Mutating a nanobody against a bacterial DUF3310 protein

The target is a bacterial DUF3310 domain-containing protein: MPDSAQQHDIIEKSPHYNTRSVEAIHFIRHMDFATGNAFKYIWRFGLKDTTGLERGKRNYYIKNALIYRPNFVSEDVGYCMIRMLSAMAEEFERDQFELLVALISASMGDYELLIARARQLELFPIAAEHLLLNGG

The starting nanobody, numbered sequentially along its chain, is: QGQLVESGGGLVQPGGSLRLSCADAGSNFERRSHAWYRQAPGKERELVARIIGEPFDFYADFVKGRFTISRDNAKSTLYLQMNSLKPEDTAMYYCARIRFSGRQRTLYWGQGTRVTVSA

All structures and binding effects described here are computed predictions, not measurements.

The Pro55→Val variant, in CDR2, is set against the starting design, and its predicted binding is far superior. Proline rests on target Ser86, whereas valine also reaches Ile82 and Arg83 and makes a backbone hydrogen bond to Ser86. A branched side chain and a backbone freed from proline's ring probably fit this helix better. This variant becomes the incumbent, the design that further mutations build on.

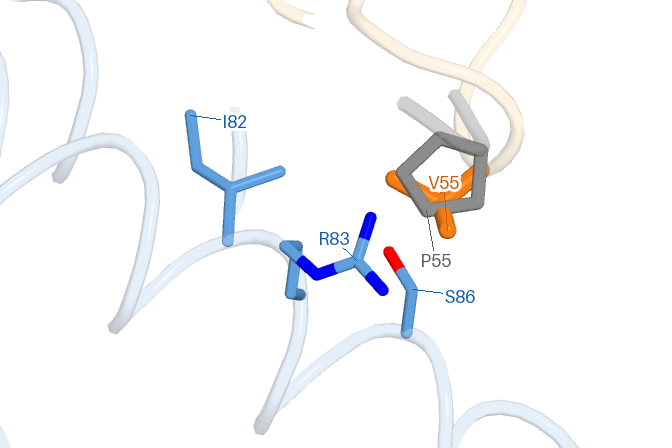
Pro55→Val, with the old side chain gray, the new one orange, and target Ile82, Arg83 and Ser86 blue. The close-ups each come from a single predicted structure, whose polar contacts are dashed; the discussion ignores those that don't recur across predictions.

The computed binding call for Glu54→Leu, in CDR2, is a loss. Glutamate grazes target Tyr79 and leucine grazes Arg83, so the added hydrophobic surface finds little to cover. Binder Arg99 also loses its salt bridge to target Glu75, which may contribute.

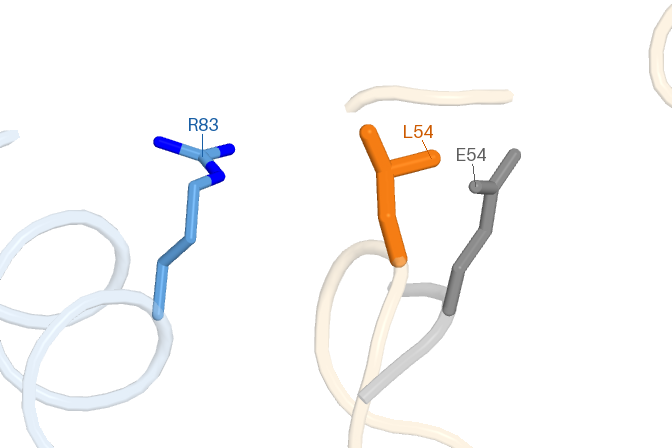
Glu54→Leu beside target Arg83.

The binder with Arg31→Lys, in CDR1, is predicted to match the incumbent. Arginine brushes target Asp76 and Tyr79, and lysine only Tyr79. Exchanging positive side chains at the rim seems to matter little.

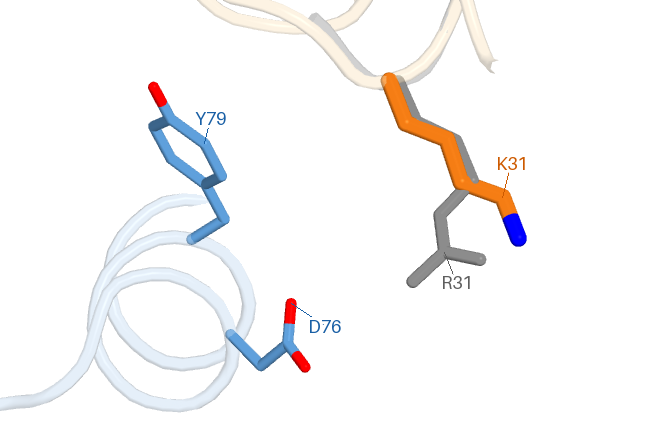
Arg31→Lys with target Asp76 and Tyr79.

Against the incumbent, the CDR2 variant Ile52→Val shows inferior modelled binding. Isoleucine packs against target Tyr79 and Ile82, while valine, one carbon shorter, hardly reaches them, probably loosening the hydrophobic fit.

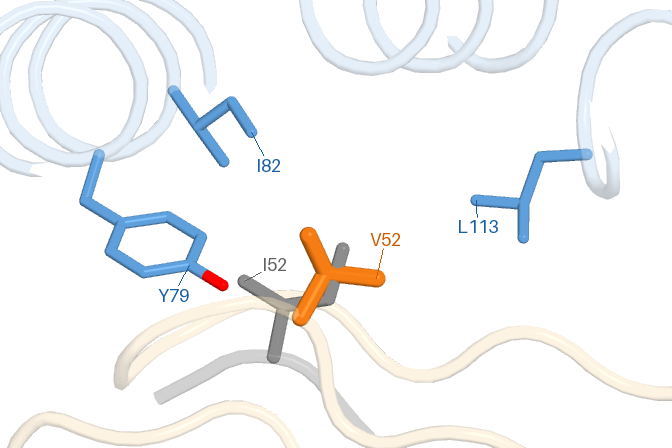
Ile52→Val with target Tyr79, Ile82 and Leu113.

For Arg105→Ala, in CDR3, the prediction is a large loss. Arginine forms salt bridges with target Asp110 and Glu112, while alanine merely touches Asp110. Binder Arg50 and Leu47 also lose their contacts with target Glu112, suggesting that Arg105 steadies a wider network around this acidic patch.

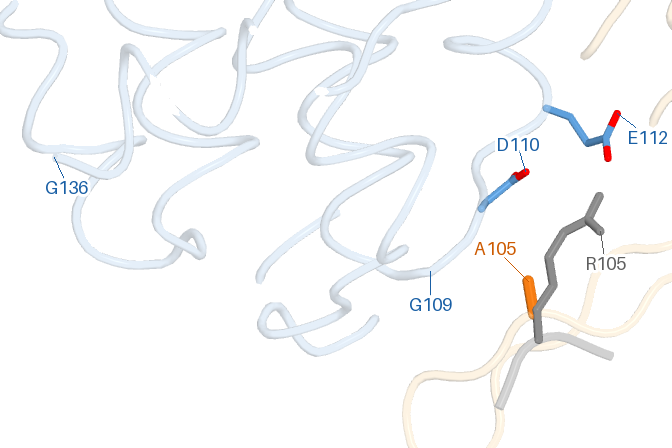
Arg105→Ala near target Asp110 and Glu112.

The binder with Arg31→His/Phe100→Tyr, in CDR1 and CDR3, is expected to match the incumbent. Histidine stays peripheral. Tyrosine keeps the ring's contacts with target Glu75, Met108 and Asp110, reaches Tyr79, and adds hydrogen bonds to Glu75 and Asp110. Those bonds may only repay the cost of displacing water.

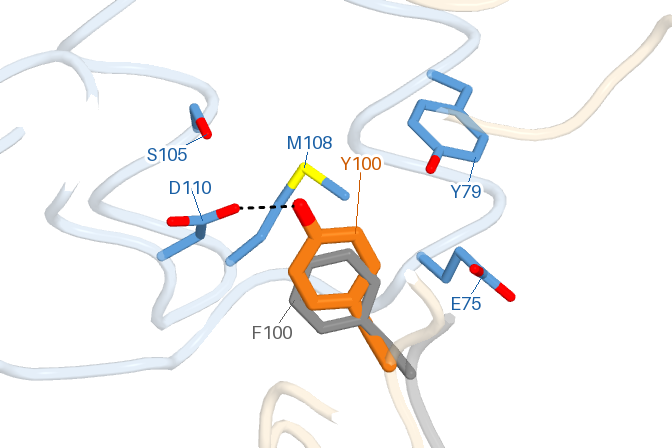
Phe100→Tyr among target Glu75, Tyr79, Met108 and Asp110.

Set against the incumbent, the CDR2 variant Gly53→Leu/Phe58→Tyr has superior predicted binding. Leucine lies against target Tyr79, which glycine scarcely reaches, while tyrosine keeps phenylalanine's contacts with target Leu113, Ala116 and Arg117. The added packing is a plausible cause, but neither mutation is tested alone. Both are carried forward.

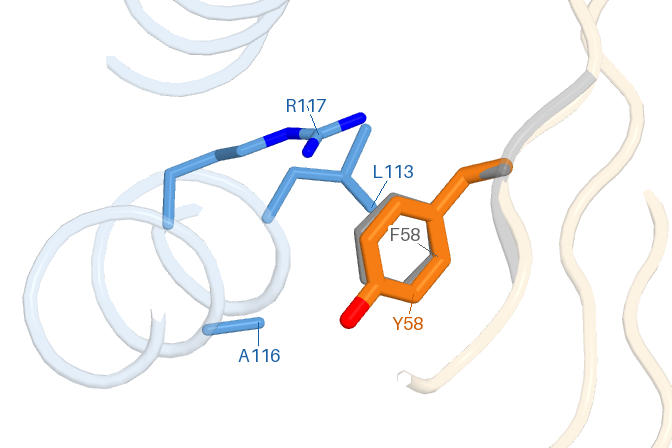
Phe58→Tyr with target Leu113, Ala116 and Arg117.

The computed call for Arg31→Phe/Ser33→Phe, in CDR1, is a large loss. The original residues skim target Tyr79. Both rings now press on it, and Phe33 also meets target Ile82 and Met108. However, binder Ile52 and Val55 lose contacts with the same helix, so the new bulk may displace CDR2.

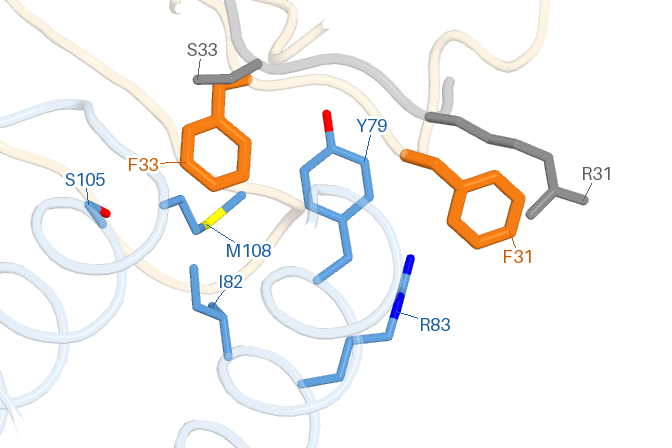
Arg31→Phe/Ser33→Phe near target Tyr79, Ile82 and Met108.

The binder with Val55→Gln is predicted to underperform the incumbent. Glutamine still touches target Ser86 but gives up the backbone hydrogen bond and the packing against Arg83. A compact hydrophobic side chain seems to suit this site better than a flexible polar one.

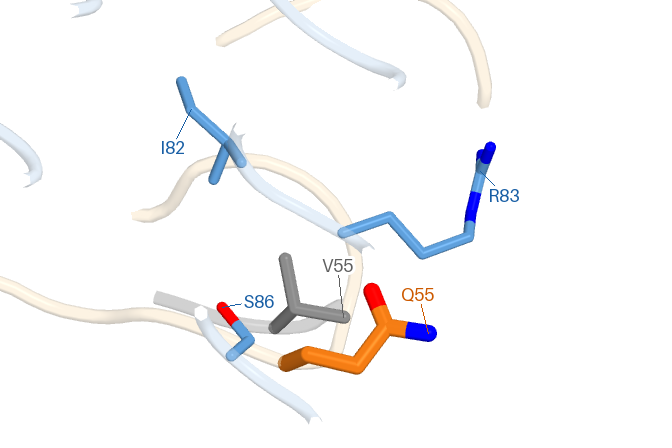
Val55→Gln with target Ile82, Arg83 and Ser86.

Compared with the incumbent, the CDR3 variant Phe100→Tyr/Leu107→Tyr is inferior in modelled binding. Tyr100 again adds hydrogen bonds to target Glu75 and Asp110. Position 107, previously without a stable contact, now hydrogen-bonds to target Glu112, while binder Arg105 loses its salt bridge to that residue.

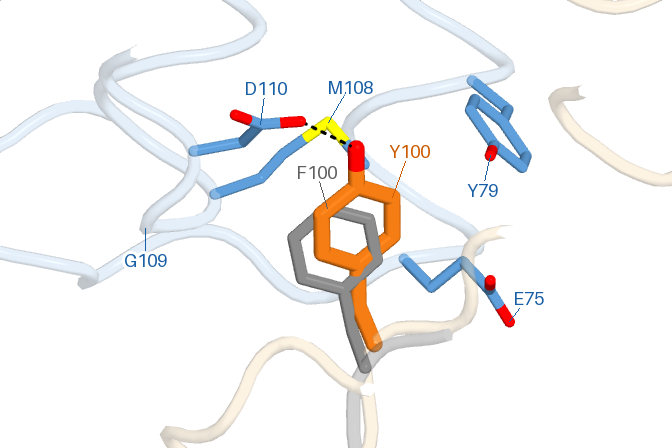
Phe100→Tyr near target Glu75, Tyr79, Met108 and Asp110.

For Leu107→Tyr alone, the predicted result is a large loss. The same exchange occurs at target Glu112, which suggests that tyrosine competes with binder Arg105 and replaces a charged pair with a less valuable neutral hydrogen bond.

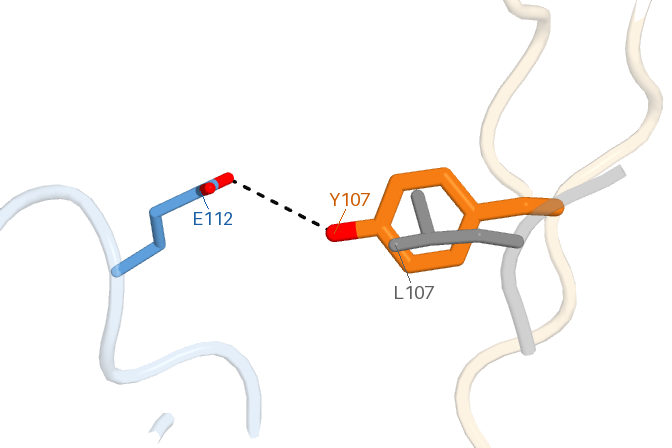
Leu107→Tyr beside target Glu112.

The binder with Arg31→Lys/Arg105→Ala is expected to fall short of the incumbent. Lysine makes only glancing contacts, and alanine again removes the salt bridges to target Asp110 and Glu112. Binder Asp57 gains a backbone hydrogen bond to target Arg94, but it is unclear why this loss is milder than the earlier one with Arg105→Ala.

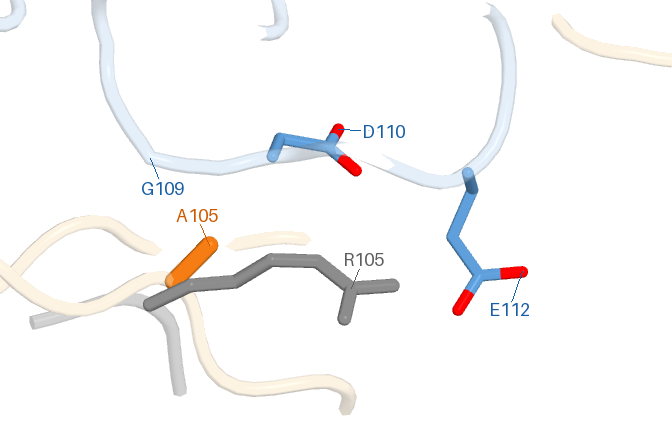
Arg105→Ala with target Gly109, Asp110 and Glu112.

The Ser33→Tyr variant is set against the incumbent, and its computed binding is inferior. Where serine only brushes target Tyr79, tyrosine makes a backbone hydrogen bond to it and packs against Tyr79, Ile82 and Met108. Binder Val55 loses contacts, again hinting that a ring here crowds CDR2.

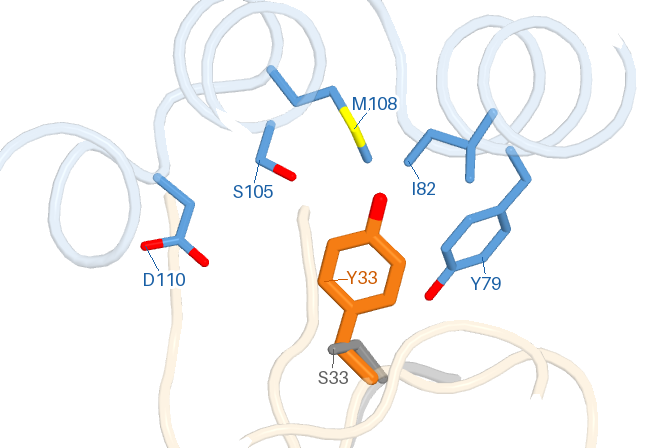
Ser33→Tyr near target Tyr79, Ile82 and Met108.

The modelled call for Gln104→Arg/Leu107→Tyr, in CDR3, is a large loss. Gln104 has no lasting contact, and arginine only grazes target Asn71. Tyr107 once more engages target Glu112 at the expense of binder Arg105, so the mutation that is damaging alone probably accounts for this result.

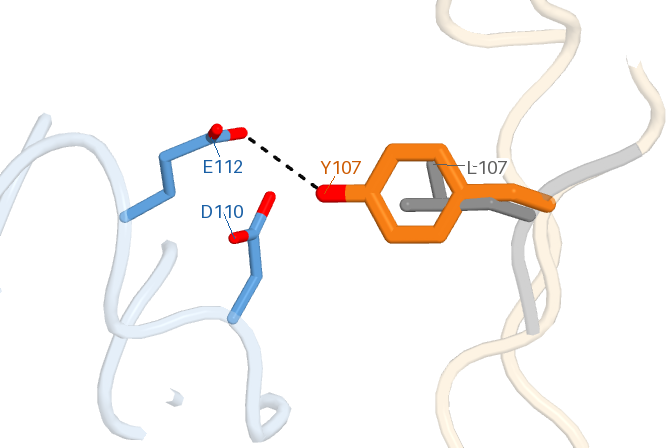
Leu107→Tyr with target Asp110 and Glu112.

The binder with Ser101→Gly, in CDR3, is predicted to match the incumbent. Neither residue holds a contact with the target. Binder Val55 loses its packing against target Arg83 and its hydrogen bond to Ser86 at no evident cost, so those losses alone cannot explain the results at position 33.

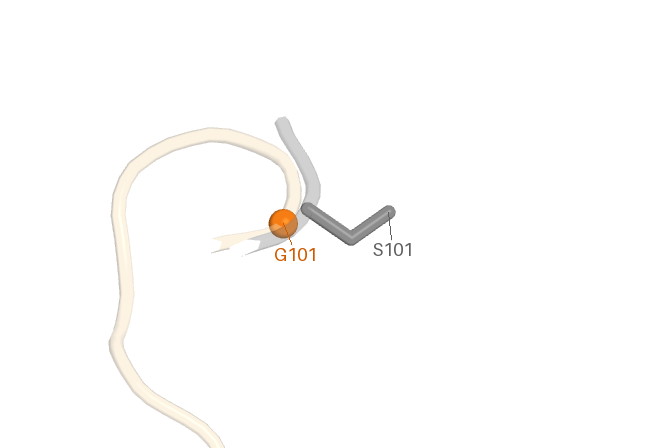
Ser101→Gly, with no target residue near enough to draw.

Against the incumbent, Arg31→Lys/Gln104→Arg is indistinguishable in predicted binding. Lysine skims target Tyr79 as arginine does, and Arg104 gains only a faint touch on target Asn71. The same Val55 contacts lapse again, so valine's advantage may lie more in overall fit than in any one bond.

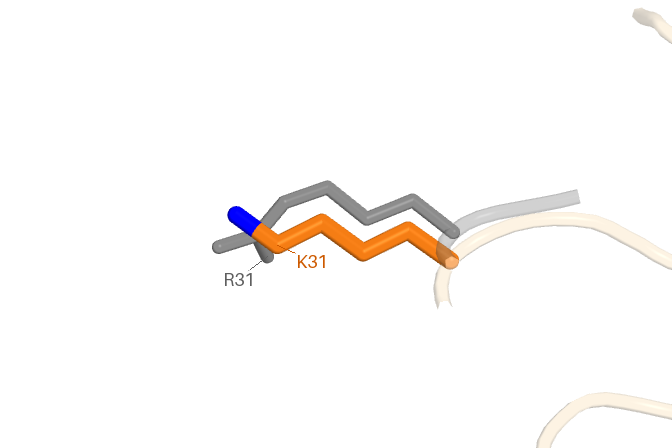
Arg31→Lys, with no target residue within drawing range.

The computed call for Ile52→Lys/Arg99→Lys, in CDR2 and CDR3, is a large loss. In the incumbent, Ile52 sits against target Tyr79 and Ile82, and Arg99 lightly touches target Glu75. The variant cannot be placed reliably on the target, so its contacts are unknown. Burying a charge at 52 could be costly, but the two mutations cannot be separated.

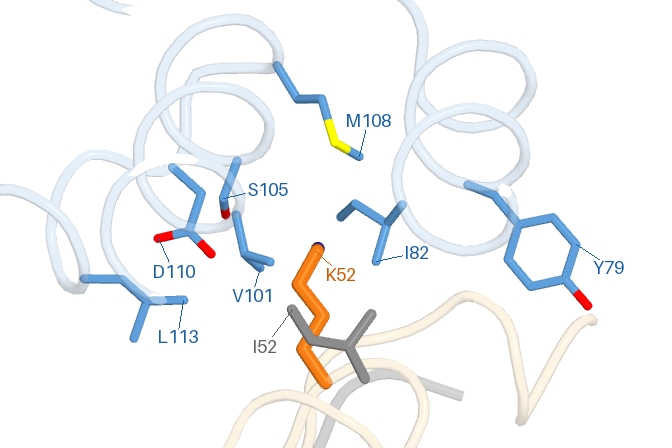
Ile52→Lys with target residues including Tyr79, Ile82 and Leu113.

The binder with Ser33→Phe/Ile98→Tyr, in CDR1 and CDR3, is expected to underperform the incumbent by a wide margin. Both original residues make only slight contact. Phe33 now packs against target Ile82 and Met108, while Tyr98 rests on target Asp110 and hydrogen-bonds to Glu112. Binder Tyr37, Leu47 and Ile52 all lose packing, suggesting that the rings intrude on an already fitted surface.

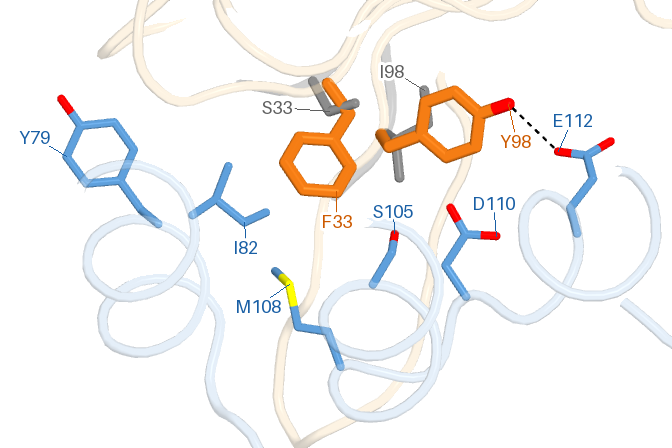
Ser33→Phe/Ile98→Tyr near target Ile82, Met108, Asp110 and Glu112.

The best design carries Gly53→Leu/Pro55→Val/Phe58→Tyr and is predicted to bind far better than the start, with moderate confidence in its modelled interface. Its sequence is: QGQLVESGGGLVQPGGSLRLSCADAGSNFERRSHAWYRQAPGKERELVARIILEVFDYYADFVKGRFTISRDNAKSTLYLQMNSLKPEDTAMYYCARIRFSGRQRTLYWGQGTRVTVSA

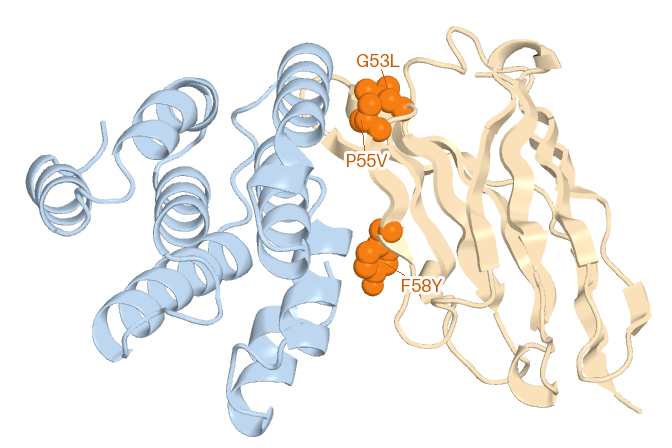
The final complex, with the target pale blue, the binder pale orange, and side chains that differ from the start as orange spheres.

The predictions favor a binder that lays a largely hydrophobic CDR2 across the target's helices. That means compact valine at 55 beside target Arg83 and Ser86, and isoleucine at 52, long enough to reach target Tyr79 and Ile82. Binder Leu53 and Tyr58 are favored as a pair, and Phe56, never varied, covers target Phe97, Glu98 and Val101.

They also favor positive charge facing target Asp110 and Glu112, supplied by binder Arg105 and Arg50, with framework Tyr37 and Leu47 alongside. Binder position 100 appears to accept phenylalanine or tyrosine, and the peripheral positions 31, 101 and 104 tolerate modest changes. The predictions discourage removing Arg105, shortening Ile52, and placing leucine at 54, an aromatic ring at 33 or tyrosine at 107. On this target, a new contact tends not to help when it displaces an established one.